Client: My target is an AraC-type arabinose-binding/dimerisation domain-containing protein from the DPANN group: MELTKPLLIKRTDTNKIKTSSGEFLEYISWKQCKDLAVGIGVHNKRFPNEGYLVSKKVNEIVMLLKGKGSIVVNINNKEERLVLEPEAIAFIPKNVPFYFDPDPSMEILSSTGPAWFPKQQSGLDYKRKESGRMIL
My starting minibinder has 82 residues: MKVTEEQKKEIAEKLAKVKAKSGAEKIEINFYGNDILAELDNGYKIYAGKPDNIQKIVKEFKELLDEYEEELEEEEEEEEAA

Computed backbone of the complex, before any changes:
Amino acid sequence: MELTKPLLIKRTDTNKIKTSSGEFLEYISWKQCKDLAVGIGVHNKRFPNEGYLVSKKVNEIVMLLKGKGSIVVNINNKEERLVLEPEAIAFIPKNVPFYFDPDPSMEILSSTGPAWFPKQQSGLDYKRKESGRMIL
Amino acid sequence: MKVTEEQKKEIAEKLAKVKAKSGAEKIEINFYGNDILAELDNGYKIYAGKPDNIQKIVKEFKELLDEYEEELEEEEEEEEAA
Repeated sequence: MELTKPLLIKRTDTNKIKTSSGEFLEYISWKQCKDLAVGIGVHNKRFPNEGYLVSKKVNEIVMLLKGKGSIVVNINNKEERLVLEPEAIAFIPKNVPFYFDPDPSMEILSSTGPAWFPKQQSGLDYKRKESGRMIL
Repeated sequence: MKVTEEQKKEIAEKLAKVKAKSGAEKIEINFYGNDILAELDNGYKIYAGKPDNIQKIVKEFKELLDEYEEELEEEEEEEEAA
């Protein structure tokens, strides 16, 4: 449902997404607002486990909330480490590969414009009708 | 390489256990080629995705389901002990 009124969203009201590194707390999703997504990433190890995330349609900002860690970006086949500090904002443009590297764990605020969805980040090139869907 | 029908059946089996233990009435699972996303009707989600290998993503997703099932079992034990 699209958000049309101002509201306060508490951590306890978020949808949790379990991931290999921990979880992501979804404050604002694509289904609620197409112009931005907002959430908190809880990372207790590298995310993704290997390789990089690459967003094709969205720019992302990240701010460290708790713990320690970095964002590692790959530009022209060379890795650069953005060591996160309190109140600093990391900006990750679309088409730049990156991964989250906690030391040993971190909580980060993440926001994208426009809102991201797994298909956008996974880089799917084939038509959606070839994907599987099940309801249990 | 794609998610095979056998892999989808195994995932559905694990999700049936999760459904029963979580109390969810419905779980929607989408296979997006390089991503797998399950959404429980209470808003909880389980996600695995990497850019480079769907077979590794299937393995990761099955591990996440096993981990979640264990978490649900621990919650039941704590509730019974209280």
Where do they meet?

Consultant: The binder's first strand pairs with target Gly132 to Leu136, and its third with target Lys16 to Lys18. Its first helix covers target Leu136, while its second reaches target Lys18 and Glu50. All structures here are computer models, and the effects on binding are predicted by evaluating them, not measured.

Client: What about p.Lys26Tyr/p.Ile27Ser/p.Phe31Tyr? Binder Lys26 rests on target Ile135, Ile27 pairs with the Leu136 backbone, and Phe31 contacts Gly132 and Met134.

Consultant: Predicted binding is reduced, so the start remains the working design. The mutant has no reliable placement. Serine could keep the backbone pairing, but losing isoleucine's bulk may loosen the strand.

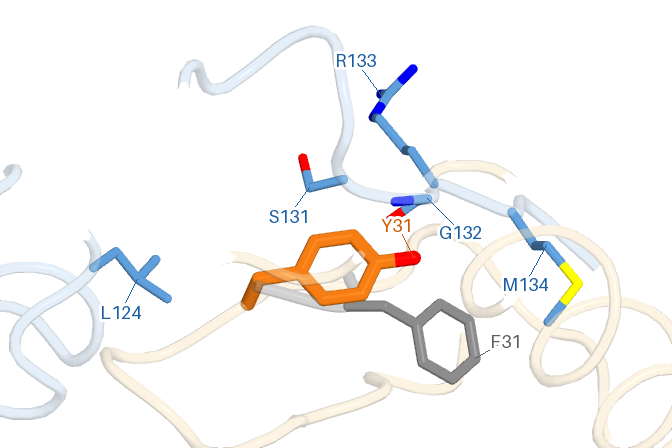
p.Phe31Tyr is overlaid on the earlier pose near target Gly132 and Met134, with the old side chain gray, the new one orange and target residues blue. These views use one predicted model apiece and draw its polar contacts as dashes; some don't hold up in repeat predictions, and the text doesn't count them.

Client: And p.Lys50Pro? This binder loop lysine only grazes target Glu50.

Consultant: Predicted binding is improved, and this becomes the working design. Pro50 sits against target Leu53, although binder Glu28 leaves target Ile135. The ring probably supplies a nonpolar contact while stiffening the loop.

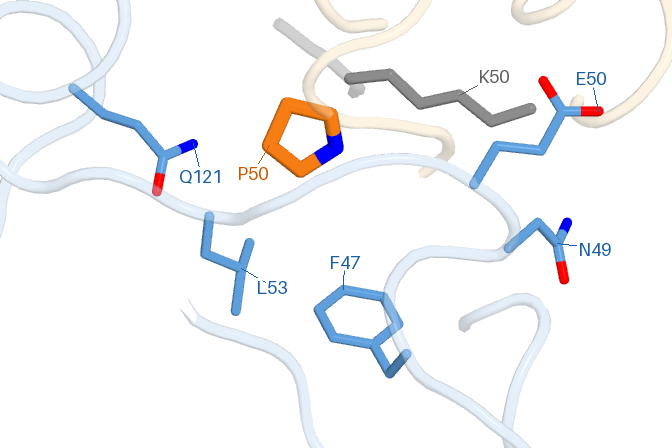
p.Lys50Pro is shown near target Glu50 and Leu53.

Client: Consider p.Lys8Glu/p.Lys19Pro/p.Ile46Asp/p.Lys56Leu. In order, the old residues touch target Met134, rest on Leu136, brush Lys18 and form a salt bridge with Glu50.

Consultant: Predicted binding is greatly reduced, with no dependable pose. Proline may disrupt the first helix, and aspartate suits a strand poorly, but the causes can't be separated.

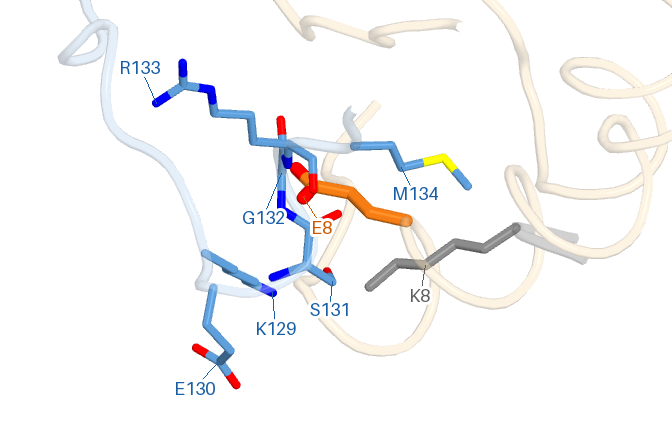
p.Lys8Glu is overlaid on the earlier pose beside target Lys129 to Met134.

Client: What does p.Glu71Trp do? Binder Glu71, in the second helix, forms a salt bridge with target Lys18.

Consultant: That replacement alone greatly reduces predicted binding. Trp71 finds no lasting contact, and binder Tyr68 also leaves target Lys18. The charge pair likely anchors this end of the helix in a way an aromatic ring cannot.

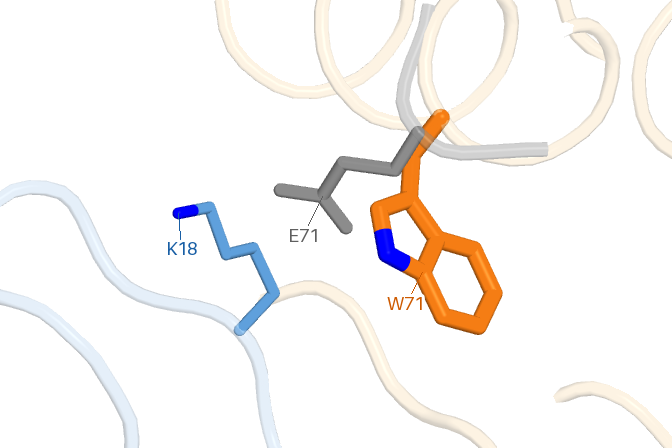
p.Glu71Trp is shown with target Lys18.

Client: How about p.Lys2Asn/p.Tyr47Asp/p.Leu64Ala/p.Glu71Phe? Binder Lys2 has no regular partner. Tyr47, Leu64 and Glu71 all engage target Lys18; Tyr47 and Leu64 also touch Thr19, and Tyr47 reaches Phe47.

Consultant: Predicted binding is sharply reduced, and the binder's position becomes uncertain. Losing the Glu71 charge again is a plausible cause, as is stripping nonpolar cover from target Thr19.

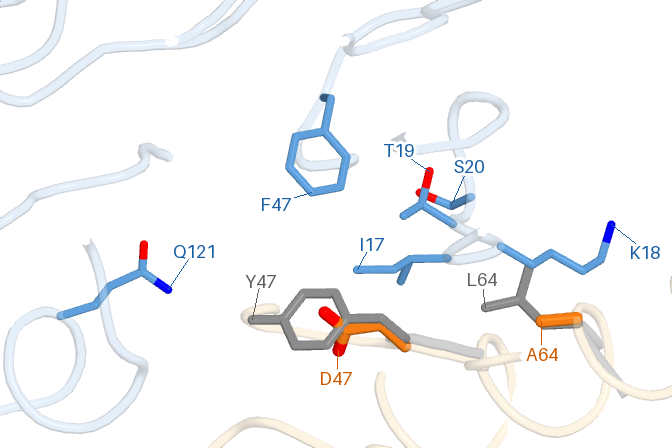
p.Tyr47Asp/p.Leu64Ala is overlaid on the earlier pose near target Lys18, Thr19 and Phe47.

Client: And p.Ala16Leu/p.Asn30Asp? Binder Ala16, in the first helix, makes no consistent contact; Asn30, in the first strand, skims target Gly132 and Arg133.

Consultant: The pair improves predicted binding and joins the working design. Leu16 meets target Leu136, and Asp30 forms a salt bridge with Arg133. Binder Asp35 also gains a hydrogen bond to target Gln121, and Tyr47 reaches Trp116. Both the nonpolar match and the charge match could contribute.

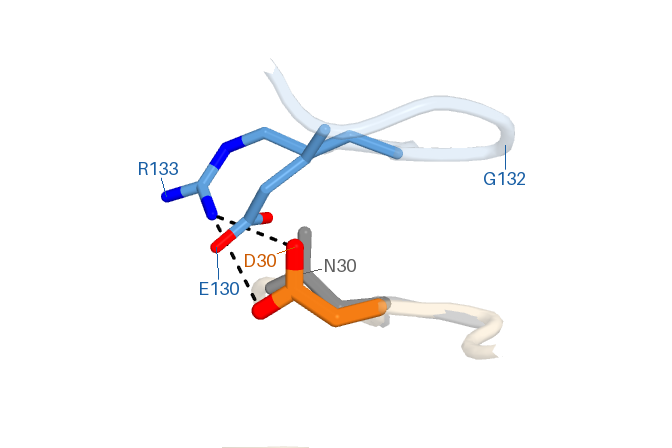
p.Asn30Asp is shown near target Gly132 and Arg133.

Client: Take p.Leu15Ala/p.Asp35Glu/p.Tyr44Lys/p.Pro50Tyr. These positions contact target Leu136, Gln121, Lys16 with Lys18, and Leu53, respectively.

Consultant: Predicted binding is much reduced, without a trustworthy pose. Alanine may leave target Leu136 less covered, a new lysine may repel the target's lysines, and the loop loses its proline.

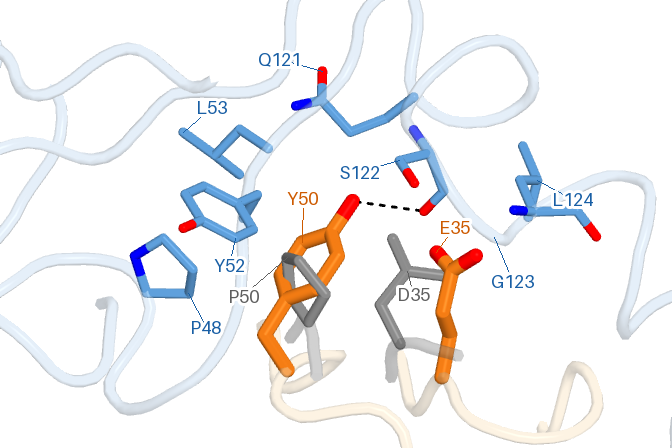
p.Asp35Glu/p.Pro50Tyr is shown near target Pro48, Leu53 and Gln121.

Client: What of p.Ile27Val/p.Gly49Ser/p.Pro50Met/p.Lys56Pro? Binder Ile27 pairs with target Leu136, Gly49 brushes Phe47 and Pro48, Pro50 touches Leu53, and Lys56 bridges to Glu50.

Consultant: This mutant's predicted binding is greatly reduced, and its placement is unresolved. Glycine and proline may set the loop's shape, while a proline in the second helix could distort it.

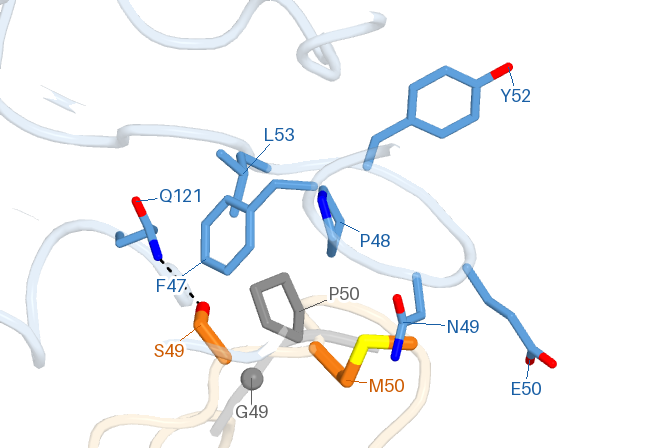
p.Gly49Ser/p.Pro50Met is shown near target Phe47, Pro48 and Leu53.

Client: And p.Glu25Arg/p.Asp30Gly/p.Lys45Gln/p.Ile46Asn? Binder Glu25 grazes target Leu136, and Asp30 bridges to Arg133. Lys45 pairs with Lys16 and Lys18, touches Ile17 and bridges to Glu26; Ile46 rests on Lys18.

Consultant: Again predicted binding is strongly reduced, with no convincing arrangement. Glycine removes the charge facing target Arg133, and both glycine and asparagine may weaken the pairing strands.

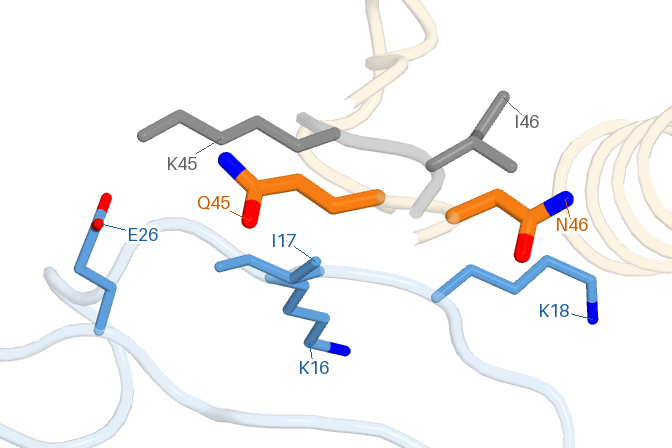
p.Lys45Gln/p.Ile46Asn is overlaid on the earlier pose near target Lys16, Lys18 and Glu26.

Client: How does p.Ile27Met/p.Tyr44Phe/p.Leu64Pro fare? Binder Ile27 pairs with target Leu136, Tyr44 lies on Lys16 and Lys18, and Leu64 on Lys18 and Thr19.

Consultant: Predicted binding is greatly reduced, and no pose is credible. Proline inside the second helix is a natural suspect, though the milder replacements aren't cleared.

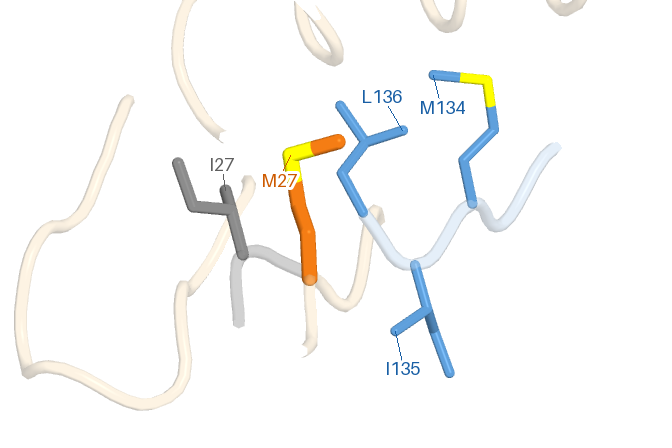
p.Ile27Met is overlaid on the earlier pose beside target Met134 to Leu136.

Client: What about p.Leu16Trp/p.Tyr47Phe/p.Leu64Met? Binder Leu16 touches target Leu136, and Leu64 touches Lys18 and Thr19. Tyr47 pairs with Lys18, contacts Thr19 and Trp116, and hydrogen-bonds to Gln121.

Consultant: These leave predicted binding much reduced and the docking uncertain. Tryptophan may crowd target Leu136, and phenylalanine lacks tyrosine's hydrogen-bonding hydroxyl.

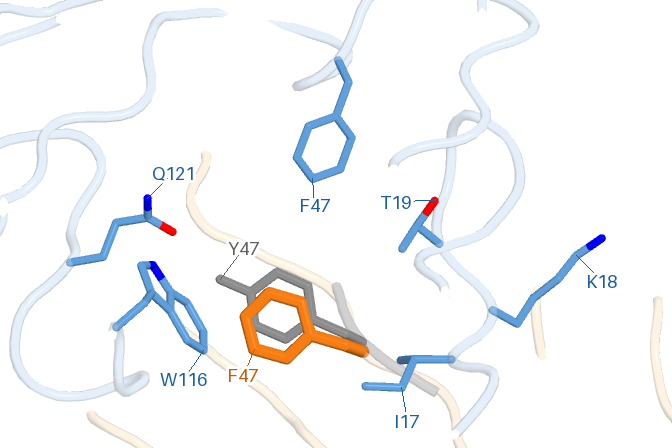
p.Tyr47Phe is shown near target Thr19, Trp116 and Gln121.

Client: And p.Glu28Lys/p.Phe31Tyr/p.Asp35Ser? Binder Glu28 bridges to target Arg133, Phe31 lies against Gly132 and Met134, and Asp35 hydrogen-bonds to Gln121.

Consultant: Predicted binding is reduced. Lys28 puts a positive charge beside target Arg133, a likely penalty. Tyr31 pairs with the Gly132 backbone but loses the Met134 contact, and Ser35 merely skims Pro118. Binder Asn34 gains a hydrogen bond to target Gln121 as Tyr47 loses one.

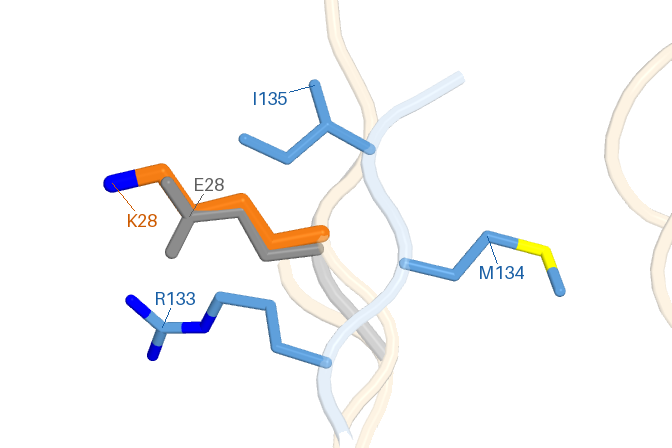
p.Glu28Lys is shown beside target Arg133.

Client: Consider p.Lys45Ser/p.Pro51Ser/p.Lys56Asn. Binder Lys45 still pairs with the target strand and bridges to Glu26. Pro51 brushes target Glu50, and Lys56 bridges to it.

Consultant: Predicted binding is improved, and the working design takes all three. Ser45 keeps the backbone pairing and target Ile17 contact, while Ser51 and Asn56 hydrogen-bond to Glu50. Binder Gly43 now pairs with target Lys16, Ala12 touches Met134 and Tyr32 reaches Arg128, though the Gln121 bond from Asp35 and the Trp116 contact go. Short polar groups and longer strand pairing may outweigh the lost salt bridges.

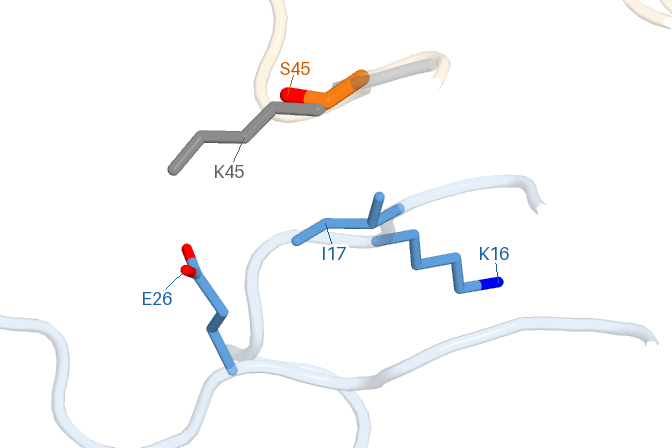
p.Lys45Ser is shown near target Lys16, Ile17 and Glu26.

Client: How about p.Lys2Glu/p.Asn34Asp/p.Asp35Ala/p.Tyr44Glu? Binder Lys2 has no regular partner, and Asn34 skims the target loop around Asp125. Asp35 now bridges to target Arg128, and Tyr44 lies on Lys16 and Lys18.

Consultant: Together they improve predicted binding and enter the working design. Asp34 takes over the target Arg128 salt bridge and hydrogen-bonds to Tyr126. Glu2 touches Ser131, whereas Ala35 and Glu44 only graze the target. Binder Tyr47 gains a hydrogen bond to target Arg128, while Glu60 loses one to Ser20. The acid may be better placed at position 34, but no mutant isolates it.

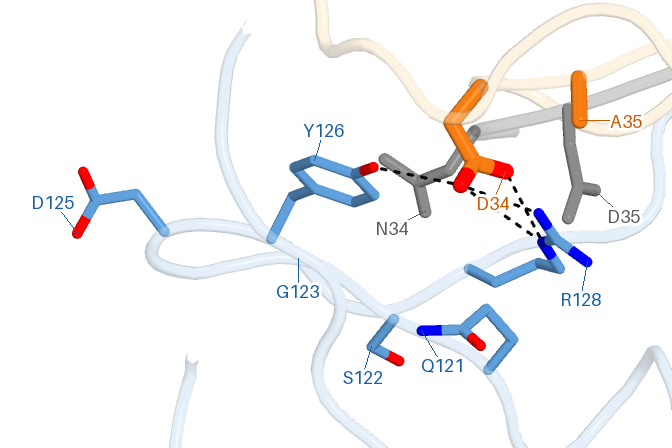
p.Asn34Asp/p.Asp35Ala is shown near target Tyr126 and Arg128.

Client: And p.Ser45Pro/p.Ile46Leu/p.Ser51Asp/p.Glu71Lys? Binder Ser45 pairs with target Lys16 and Lys18, Ile46 brushes Lys18, Ser51 hydrogen-bonds to Glu50, and Glu71 bridges to Lys18.

Consultant: Predicted binding is sharply reduced, with no reliable pose. Proline lacks the backbone hydrogen used in strand pairing, and Asp51 and Lys71 would each face a like charge.

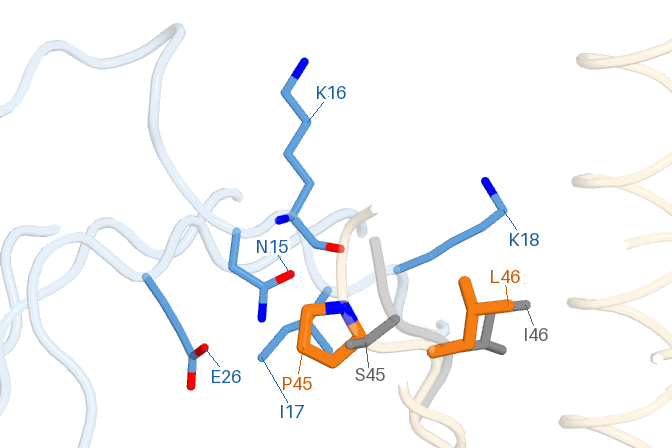
p.Ser45Pro/p.Ile46Leu is overlaid on the earlier pose beside target Lys16 to Lys18.

Client: What does p.Ser51Ile/p.Asp52Glu do? Binder Ser51 hydrogen-bonds to target Glu50; Asp52 sits near that same acid and touches Tyr126.

Consultant: It greatly reduces predicted binding and leaves the placement in doubt. Isoleucine's side chain cannot hydrogen-bond, and the longer glutamate might worsen repulsion from target Glu50.

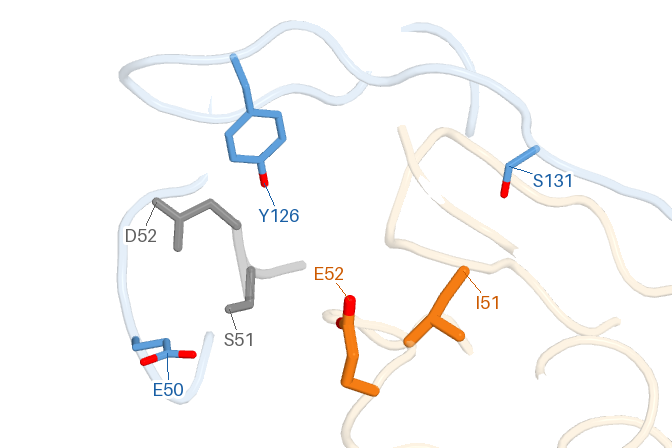
p.Ser51Ile/p.Asp52Glu is overlaid on the earlier pose near target Glu50 and Tyr126.

Client: Which design is best overall?

Consultant: The working design, whose interface is confidently modelled and whose predicted binding is greatly improved over the start. It carries p.Lys2Glu/p.Ala16Leu/p.Asn30Asp/p.Asn34Asp/p.Asp35Ala/p.Tyr44Glu/p.Lys45Ser/p.Lys50Pro/p.Pro51Ser/p.Lys56Asn.
Its sequence is: MEVTEEQKKEIAEKLLKVKAKSGAEKIEIDFYGDAILAELDNGESIYAGPSDNIQNIVKEFKELLDEYEEELEEEEEEEEAA

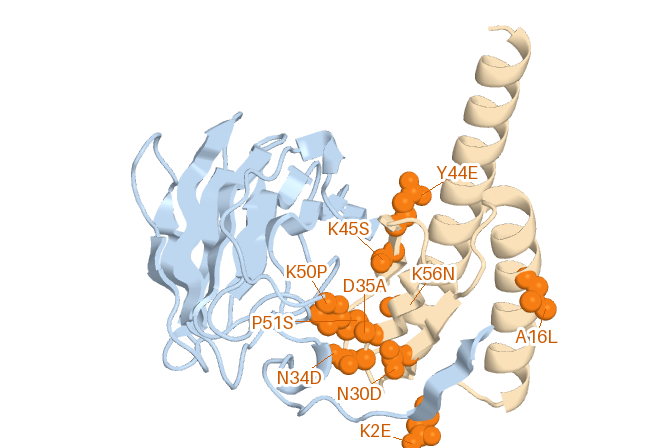
The final complex shows the target in pale blue, the binder in pale orange and side chains differing from the start as orange spheres.

Client: So what does this target want?

Consultant: The predictions favor backbone pairing on both fronts: binder positions 27, 29 and 31 along target Ser131 to Leu136, and 43, 45 and 47 along Lys16 to Lys18. Nonpolar binder residues Leu15, Leu16, Ile29 and Phe31 suit target Met134 and Leu136, while Tyr47 and Leu64 cover Thr19, and Pro50 meets Leu53.

They also favor acids at binder positions 28 and 30 for target Arg133, 34 for Arg128, and 67 and 71 for Lys18, with small polar side chains at 51 and 56 for Glu50. Only Pro50 and Glu71 are supported by single replacements; the rest is inferred from combinations and contacts.

The predictions argue against losing the acid at 71, adding like charges opposite target Arg133, Lys18 or Glu50, and putting proline into the helices or pairing strands.